# A nanobody against the inhibitor I9 domain of a Penicillium protease

A strand valine, its backbone free to pair with another chain, marked the site studied here on the inhibitor I9 domain of subtilisin-like serine protease EN45_076310 from Penicillium chrysogenum. None of the binders was made or assayed, and all structures and outcomes were computed.

Target sequence: SYIVVMNDGVSTAQFETHRNWAANVHARTRSLKGGESGPGKHFDINGMKGYSASFDDRTVKDIASDPTVKYVEPDMVVN

Starting nanobody (VHH): QVQLQESGGGLVQAGGSLRLSCTASGRTRNINTMGWFRQAPGKDREFVAAIVMNSNGTDNAGSVKGRFTISRDNAKNTVYLQMNSLKPEDTAVYYCAASEVRVIGNERLYDYWGQGTQVTVSS

Backbone model:
């Protein structure tokens, strides 16, 4: 799974639009490798917006190409 | 096509420092992330650090956080890995890698790789 971190200037509305779009990208690719669940819990910590997600590698590359995304990192960093 | 060239590896005493460089050439406009991975003998390759080229932020792997710093020189398409307080367990081949997307970690998502540079830290 992954953490998607949004750019600093992204509004609450843009964040919601992105998460909805990401859910649609996930659903359209319909992972055949397993039970990836798509976008999960989201956060806003001192203006830093992001969310956890279960995507396959192809889907995560599409998400990371979105201009509103700052970067994507593996969720395993949290341990 | 992107080519990555590492330099700066070598032998150093424990507690010492090294600075690695990686210069990108070719179609560098498409690169959004550059970073470093390392592989010690008998171990899997692991993430060290990465920088997102179109962002003000940086990130590092937790195992080397506080000792290694990644930086860049946009004018020369070059990233640097400053390695301080080196330990024998830092001995590895260090690889420069680049991705066309803004990802940190996860080597499967990096499109371009250098040949690697040996770093050896003696006790």
């Amino acid at each position: 799974s992954y953490i998607v971190v949004m750019n600093d200037g992204v509004s609450t509305a843009q964040f919601e639009t992105h998460r909805n779009w990401a859910a649609n990208v996930h659903a359209r690719t319909r992972s055949l490798k397993g039970g990836e669940s798509g976008p999960g819990k989201h956060f806003d910590i001192n203006g830093m917006k992001g969310y956890s997600a279960s995507f396959d590698d192809r889907t995560v590359k599409d998400i990371a190409s979105d201009p509103t995304v700052k970067y994507v990192e593996p969720d395993m960093v949290v341990n | 096509q992107v080519q990555l060239q590492e330099s700066g590896g070598g032998l150093v005493q424990a507690g010492g420092s090294l600075r690695l460089s990686c210069t990108a050439s070719g179609r560098t406009r498409n690169i959004n992330t550059m970073g470093w991975f390392r592989q010690a003998p008998g171990k899997d390759r692991e993430f060290v650090a990465a920088i997102v080229m179109n962002s003000n932020g940086t990130d590092n792997a937790g195992s080397v956080k506080g000792r290694f710093t990644i930086s860049r020189d946009n004018a020369k398409n070059t990233v640097y890995l400053q390695m301080n307080s080196l330990k024998p367990e830092d001995t590895a081949v260090y690889y420069c890698a680049a991705s066309e997307v803004r990802v940190i970690g996860n080597e499967r998502l990096y499109d371009y790789w250098g040949q690697g540079t040996q770093v050896t830290v003696s006790s």

Numbering runs sequentially along each chain and follows no antibody scheme. In the starting model, the binder's CDR3 paired with the backbone of target Val72 and reached across to a helix bearing Asp57, Val60, Lys61 and Ala64. All replacements were made in the binder, each set on the working design, meaning the best one so far.

## The helix face and its surroundings

The first design combined Ser55 to Ile, Gly105 to Ala and Leu109 to Glu, and it ranked worse than the start. Leu109 had rested against target Tyr2, Asp57, Val60 and Lys61, while the other two residues made only glancing contact. No reliable pose emerged, possibly because glutamate brought a negative charge close to target Asp57.

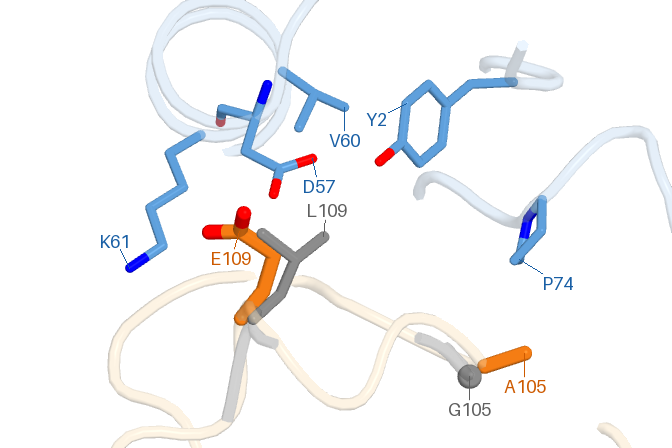
Leu109 to Glu and Gly105 to Ala are overlaid on the earlier pose, with old side chains gray, new ones orange and target Tyr2, Asp57, Val60, Lys61 and Pro74 blue. Dashes in these pictures mark polar contacts in a single prediction; the text follows the consensus of the predictions, so the two can differ.

With Val103 to Arg, Gly105 to Val and Asp111 to Val, computed binding went down. Valine could not reproduce the salt bridge from Asp111 to target Lys61, and the other replacements added bulk where the loop had grazed target Ala64, Val72 and Pro74. The complex could not be modelled with confidence.

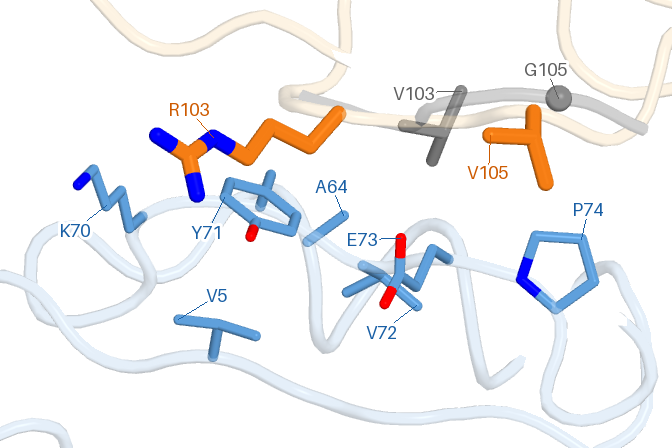
Val103 to Arg and Gly105 to Val are superposed on the earlier pose near target Ala64, Val72 and Pro74.

A design carrying Val52 to Phe and Arg108 to Tyr underperformed in silico. Arg108 had formed a salt bridge with target Asp57, and Val52 had brushed target Lys70 and Tyr71. Either the lost charge or the added rings might have accounted for the uncertain pose.

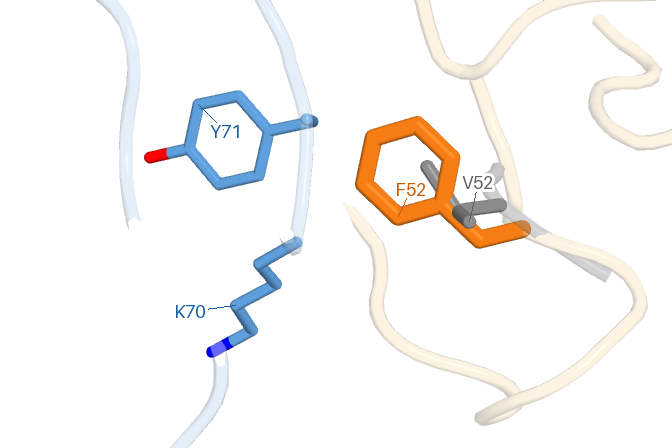
Val52 to Phe is shown beside target Lys70 and Tyr71.

## The strand edge and adjoining loop

Arg102 to Phe together with Ile104 to Glu was predicted to bind worse. Both original residues had paired with the backbone of target Val72 and lain against Tyr71, and Arg102 had also hydrogen-bonded to the backbone of target Ala64, Asp66 and Val69. No dependable pose remained. A phenyl ring cannot donate such bonds, and glutamate probably suited the aromatic surface poorly.

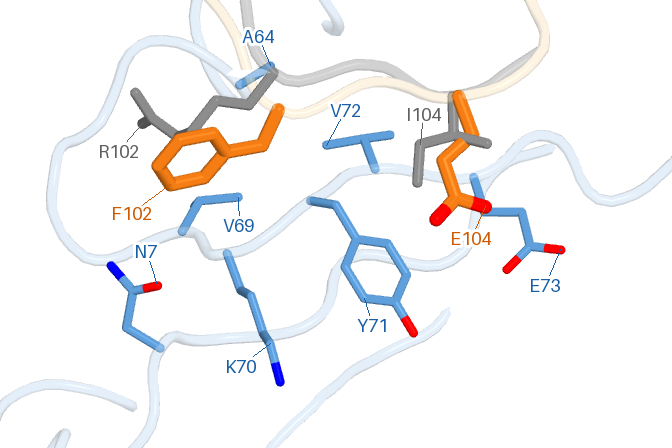
Arg102 to Phe and Ile104 to Glu are shown with target Ala64, Val69, Tyr71 and Val72.

The design with Val103 to Met and Leu109 to Gln ranked worse. Its placement was uncertain. Val103 had made little contact, whereas Leu109 had covered part of the target helix and Tyr2, so a second polar substitute there may again have given up useful nonpolar packing.

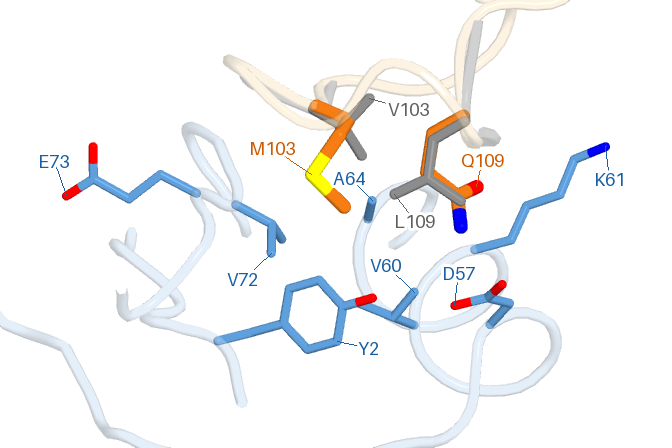
Leu109 to Gln and Val103 to Met are shown near target Tyr2, Asp57, Val60, Lys61 and Ala64.

On replacing Arg102 with Lys and Ile104 with Leu, the modelled interface improved. Lysine gave up arginine's packing on target Lys70 and Tyr71 but lay against Ala64 and still hydrogen-bonded to the backbone of Asp66 and Val69. Leucine kept the contact with target Tyr71, and both residues stayed paired with Val72. The chemistry was conserved and the source of the gain was not obvious. This became the working design.

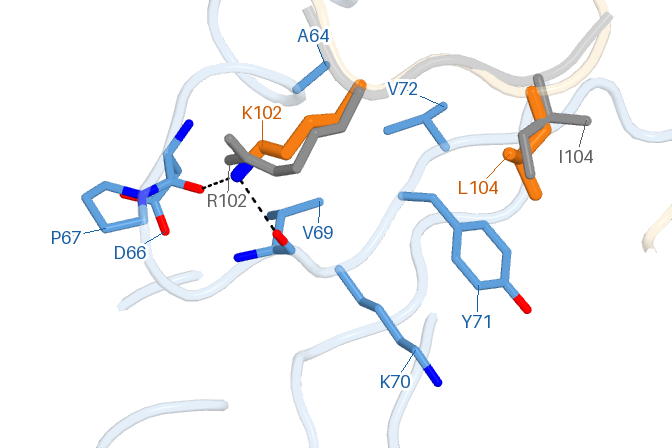
Arg102 to Lys and Ile104 to Leu are shown with target Ala64, Asp66, Val69, Tyr71 and Val72.

Adding Ser55 to Asn and Val101 to Asp raised computed binding, and both were kept. Ser55 in CDR2 had no steady partner by then, whereas the longer amide hydrogen-bonded to target Asn7 and the backbone of Lys70. Asp101 only skimmed target Lys61, against which valine had been packing, although their opposite charges may have helped. Binder Val103 also settled onto target Tyr2 and Val60.

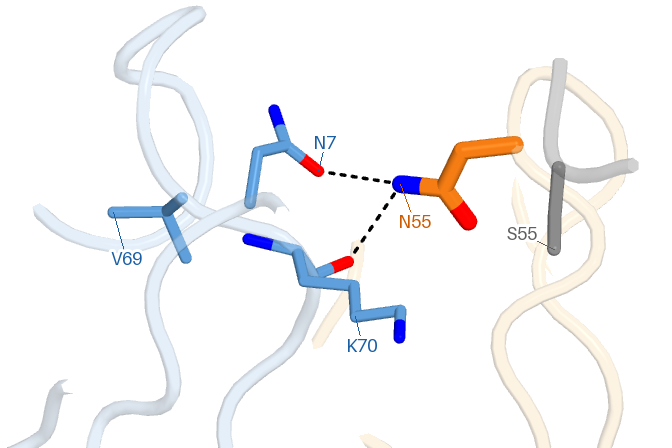
Ser55 to Asn is shown with target Asn7, Val69 and Lys70.

The next design, Val103 to Ile with Gly105 to Glu, ranked far worse. Its pose was unresolved. Isoleucine only modestly enlarged the side chain facing target Tyr2 and Val60, but glutamate added bulk and charge beside target Pro74, where the loop may have needed glycine's flexibility.

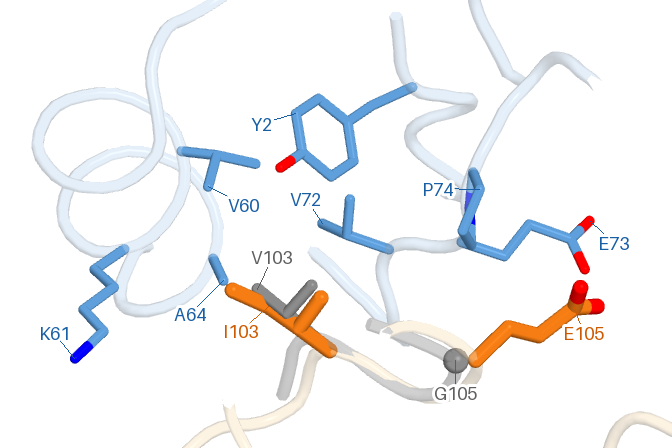
Val103 to Ile and Gly105 to Glu are shown near target Tyr2, Val60, Glu73 and Pro74.

Computed binding fell sharply with Gly57 to Val and Lys102 to Leu. Binder Gly57 had only brushed target Lys70 and Tyr71, while Lys102 had been bonding to the backbone of target Ala64, Asp66 and Val69. Leucine has no side-chain donor, a plausible reason that no convincing pose was found.

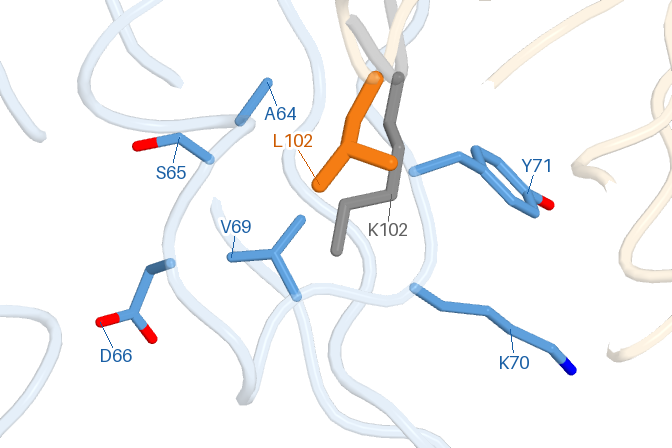
Lys102 to Leu is overlaid on the earlier pose with target Ala64, Asp66 and Val69.

A design with Thr58 to Phe, Asp101 to Gln and Lys102 to Asp was predicted to bind much worse. Thr58 and Asp101 had been marginal contacts, to target Tyr71 and Lys61 respectively. The pose became unreliable, most likely because a short acid could not take over the backbone hydrogen bonds of Lys102.

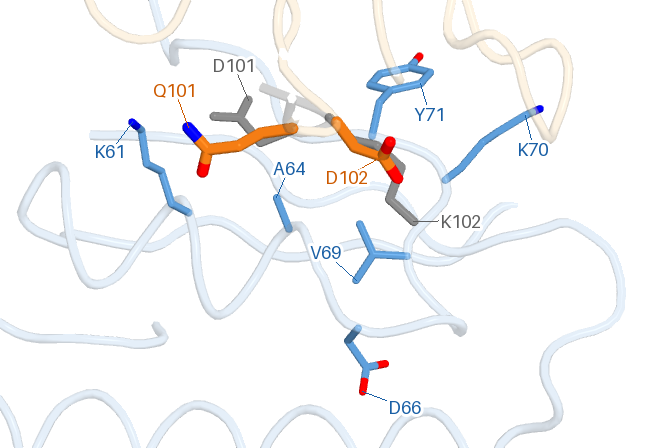
Lys102 to Asp and Asp101 to Gln are superposed on the earlier pose near target Lys61, Ala64, Asp66 and Val69.

## CDR3 along the helix

Val103 to Ile, this time with Asn106 to Ala, outperformed the working design in silico and was carried forward. Position 103 moved from target Tyr2 and Val60 onto Lys61 and Ala64, and alanine gave up the hydrogen bond from Asn106 to target Tyr2. Binder Arg108 now bonded to that tyrosine and packed on target Asp57, and Asp101 closed onto target Lys61. Contacts were lost between binder Asn55, Lys102 and Leu109 and target Asn7, Ala64 and Lys61, respectively. Since isoleucine was accommodated here, Glu105 was the likelier cause of the earlier decline.

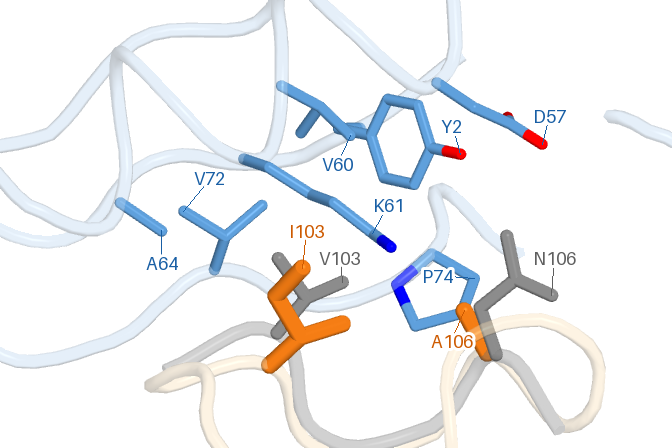
Val103 to Ile and Asn106 to Ala are shown with target Tyr2, Val60, Lys61, Ala64 and Pro74.

The design combining Met53 to Leu, Ser99 to Leu and Arg108 to His ranked better and became the working design. Positions 53 and 99 had no steady target contact before or after. Histidine exchanged arginine's salt bridge and packing with target Asp57, and its bond to Tyr2, for a hydrogen bond to Asp57, while binder Ile103 gained contact with target Val60. The salt bridge thus appeared dispensable, though no single replacement could be credited.

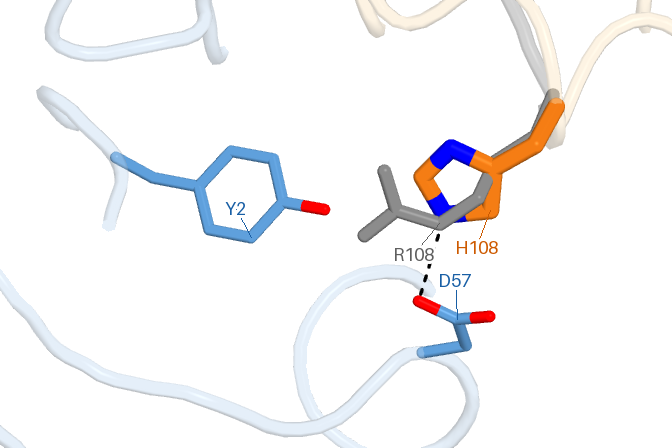
Arg108 to His is shown with target Tyr2 and Asp57.

With Asp101 to Ala and His108 to Pro, the modelled interface deteriorated greatly. Alanine only grazed target Lys61 and Ala64, and proline, which has no donor, lost the hydrogen bond to target Asp57. Binder Leu109 packed on target Lys61 and Asp111 formed a salt bridge with it, but these gains apparently did not compensate.

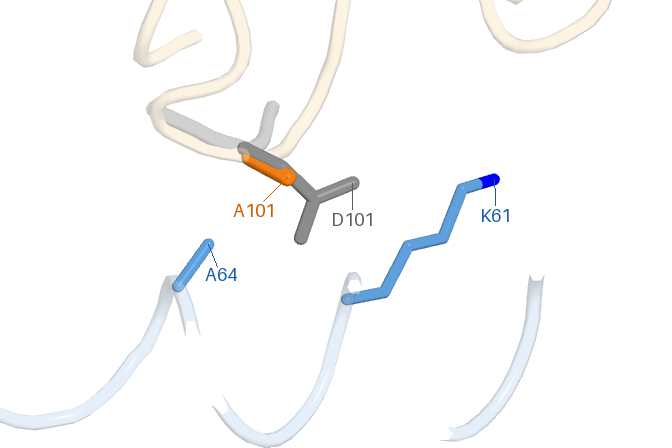
Asp101 to Ala is shown beside target Lys61 and Ala64.

## The periphery and the interface core

Arg29 to Ser, Asn56 to Gly and Glu100 to Pro together were predicted to bind better, and all three were retained. None of these positions, one in each CDR, held a steady contact in either model, so contacts did not explain the result. Proline may have stiffened the approach to the binding segment of CDR3.

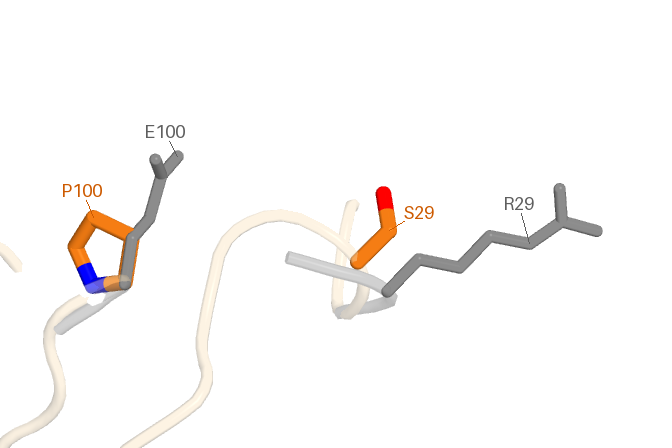
Arg29 to Ser and Glu100 to Pro are shown, with no target residue close enough to be drawn.

A design with Asp59 to Tyr and Asp101 to Ser underperformed by a wide margin in silico. Tyrosine replaced a like-charge approach to target Glu73 with packing and a hydrogen bond, and binder Lys102 regained its contacts with target Ala64. Serine, however, made only slight contact with target Lys61. Removing the acid beside that lysine may have outweighed the gains, though the contacts alone did not account for so large a drop.

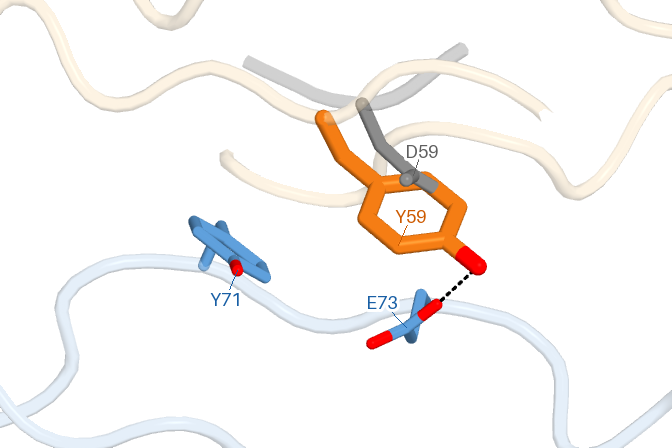
Asp59 to Tyr is shown with target Tyr71 and Glu73.

Asn55 to Asp with Lys102 to Glu sent computed binding steeply down. Asn55 had bonded to the backbone of target Lys70, and Lys102 to that of Asp66 and Val69. No confident pose was obtained, as would be expected if donors facing backbone carbonyls had been exchanged for acids.

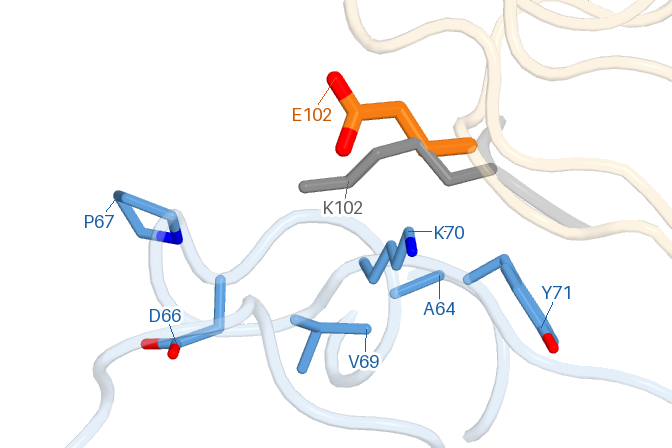
Lys102 to Glu is overlaid on the earlier pose near target Asp66, Pro67 and Val69.

The combination of Lys102 to Tyr, Gly105 to Asn and Ala106 to Glu ranked far worse. This design could not be placed reliably. Tyrosine can donate a hydrogen bond but probably could not mimic a flexible cation at target Asp66 and Val69, and the other replacements enlarged residues that had only skirted target Pro74.

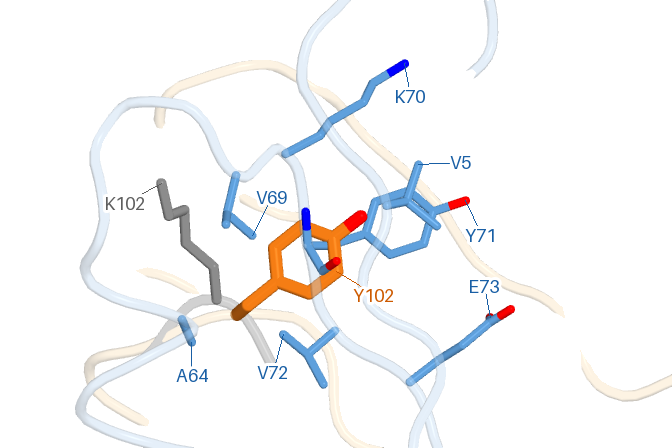
Lys102 to Tyr is superposed on the earlier pose with target Ala64, Val69, Tyr71 and Val72.

Asp59 to Tyr paired with Ile103 to Pro was predicted to bind far worse. Ile103 had covered target Val60, Lys61 and Ala64, and the pose became uncertain. Tyr59, facing target Glu73, had previously been compatible with a defined pose, so proline probably disturbed that packing or the strand pairing on either side.

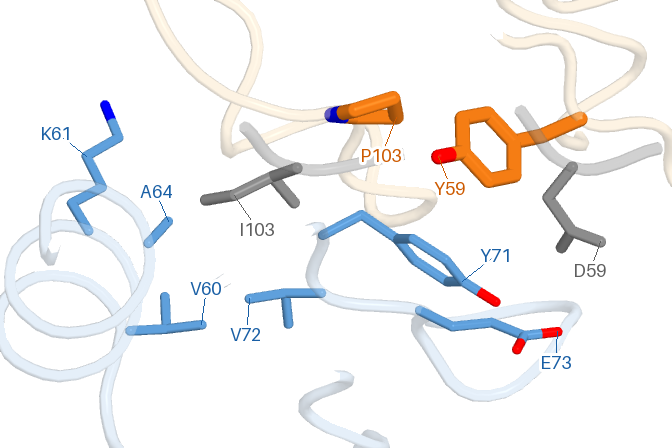
Ile103 to Pro and Asp59 to Tyr are shown with target Val60, Lys61, Ala64 and Glu73.

## The interface as a whole

The best design overall was the one completed by Ser29, Gly56 and Pro100. It also carried Leu53, Asn55, Leu99, Asp101, Lys102, Ile103, Leu104, Ala106 and His108, and it ranked far better than the start, with a confidently predicted interface.

Final sequence: QVQLQESGGGLVQAGGSLRLSCTASGRTSNINTMGWFRQAPGKDREFVAAIVLNNGGTDNAGSVKGRFTISRDNAKNTVYLQMNSLKPEDTAVYYCAALPDKILGAEHLYDYWGQGTQVTVSS

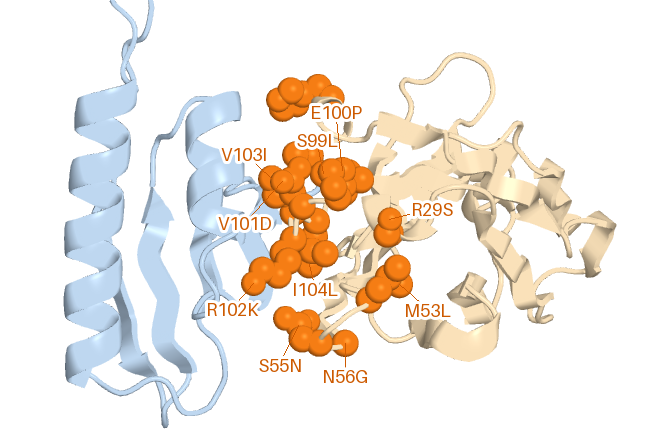
The whole final complex is shown with the target pale blue, the binder pale orange and side chains differing from the start as orange spheres.

Because replacements were always combined, preferences at single positions remained inferences. The predictions favored a CDR3 that paired with target Val72 through binder positions 102 and 104. Position 102 called for a long, positively charged donor, lysine or arginine, directed at the backbone of target Asp66 and Val69. Aliphatic side chains suited position 103 against target Val60, Lys61 and Ala64, position 104 against Tyr71, and position 109 against the helix at Asp57. Around this core, the models favored aspartate at 101 beside target Lys61, histidine at 108 bonding to target Asp57, and asparagine at 55 reaching the backbone of target Lys70.

The predictions disfavored designs with acidic, aromatic or aliphatic residues at 102, proline at 103 or 108, polar residues at 109, or substitutes for Gly105. Neither design that put tyrosine at 59 ranked well, so the like-charge pairing of binder Asp59 with target Glu73 remained in the preferred model.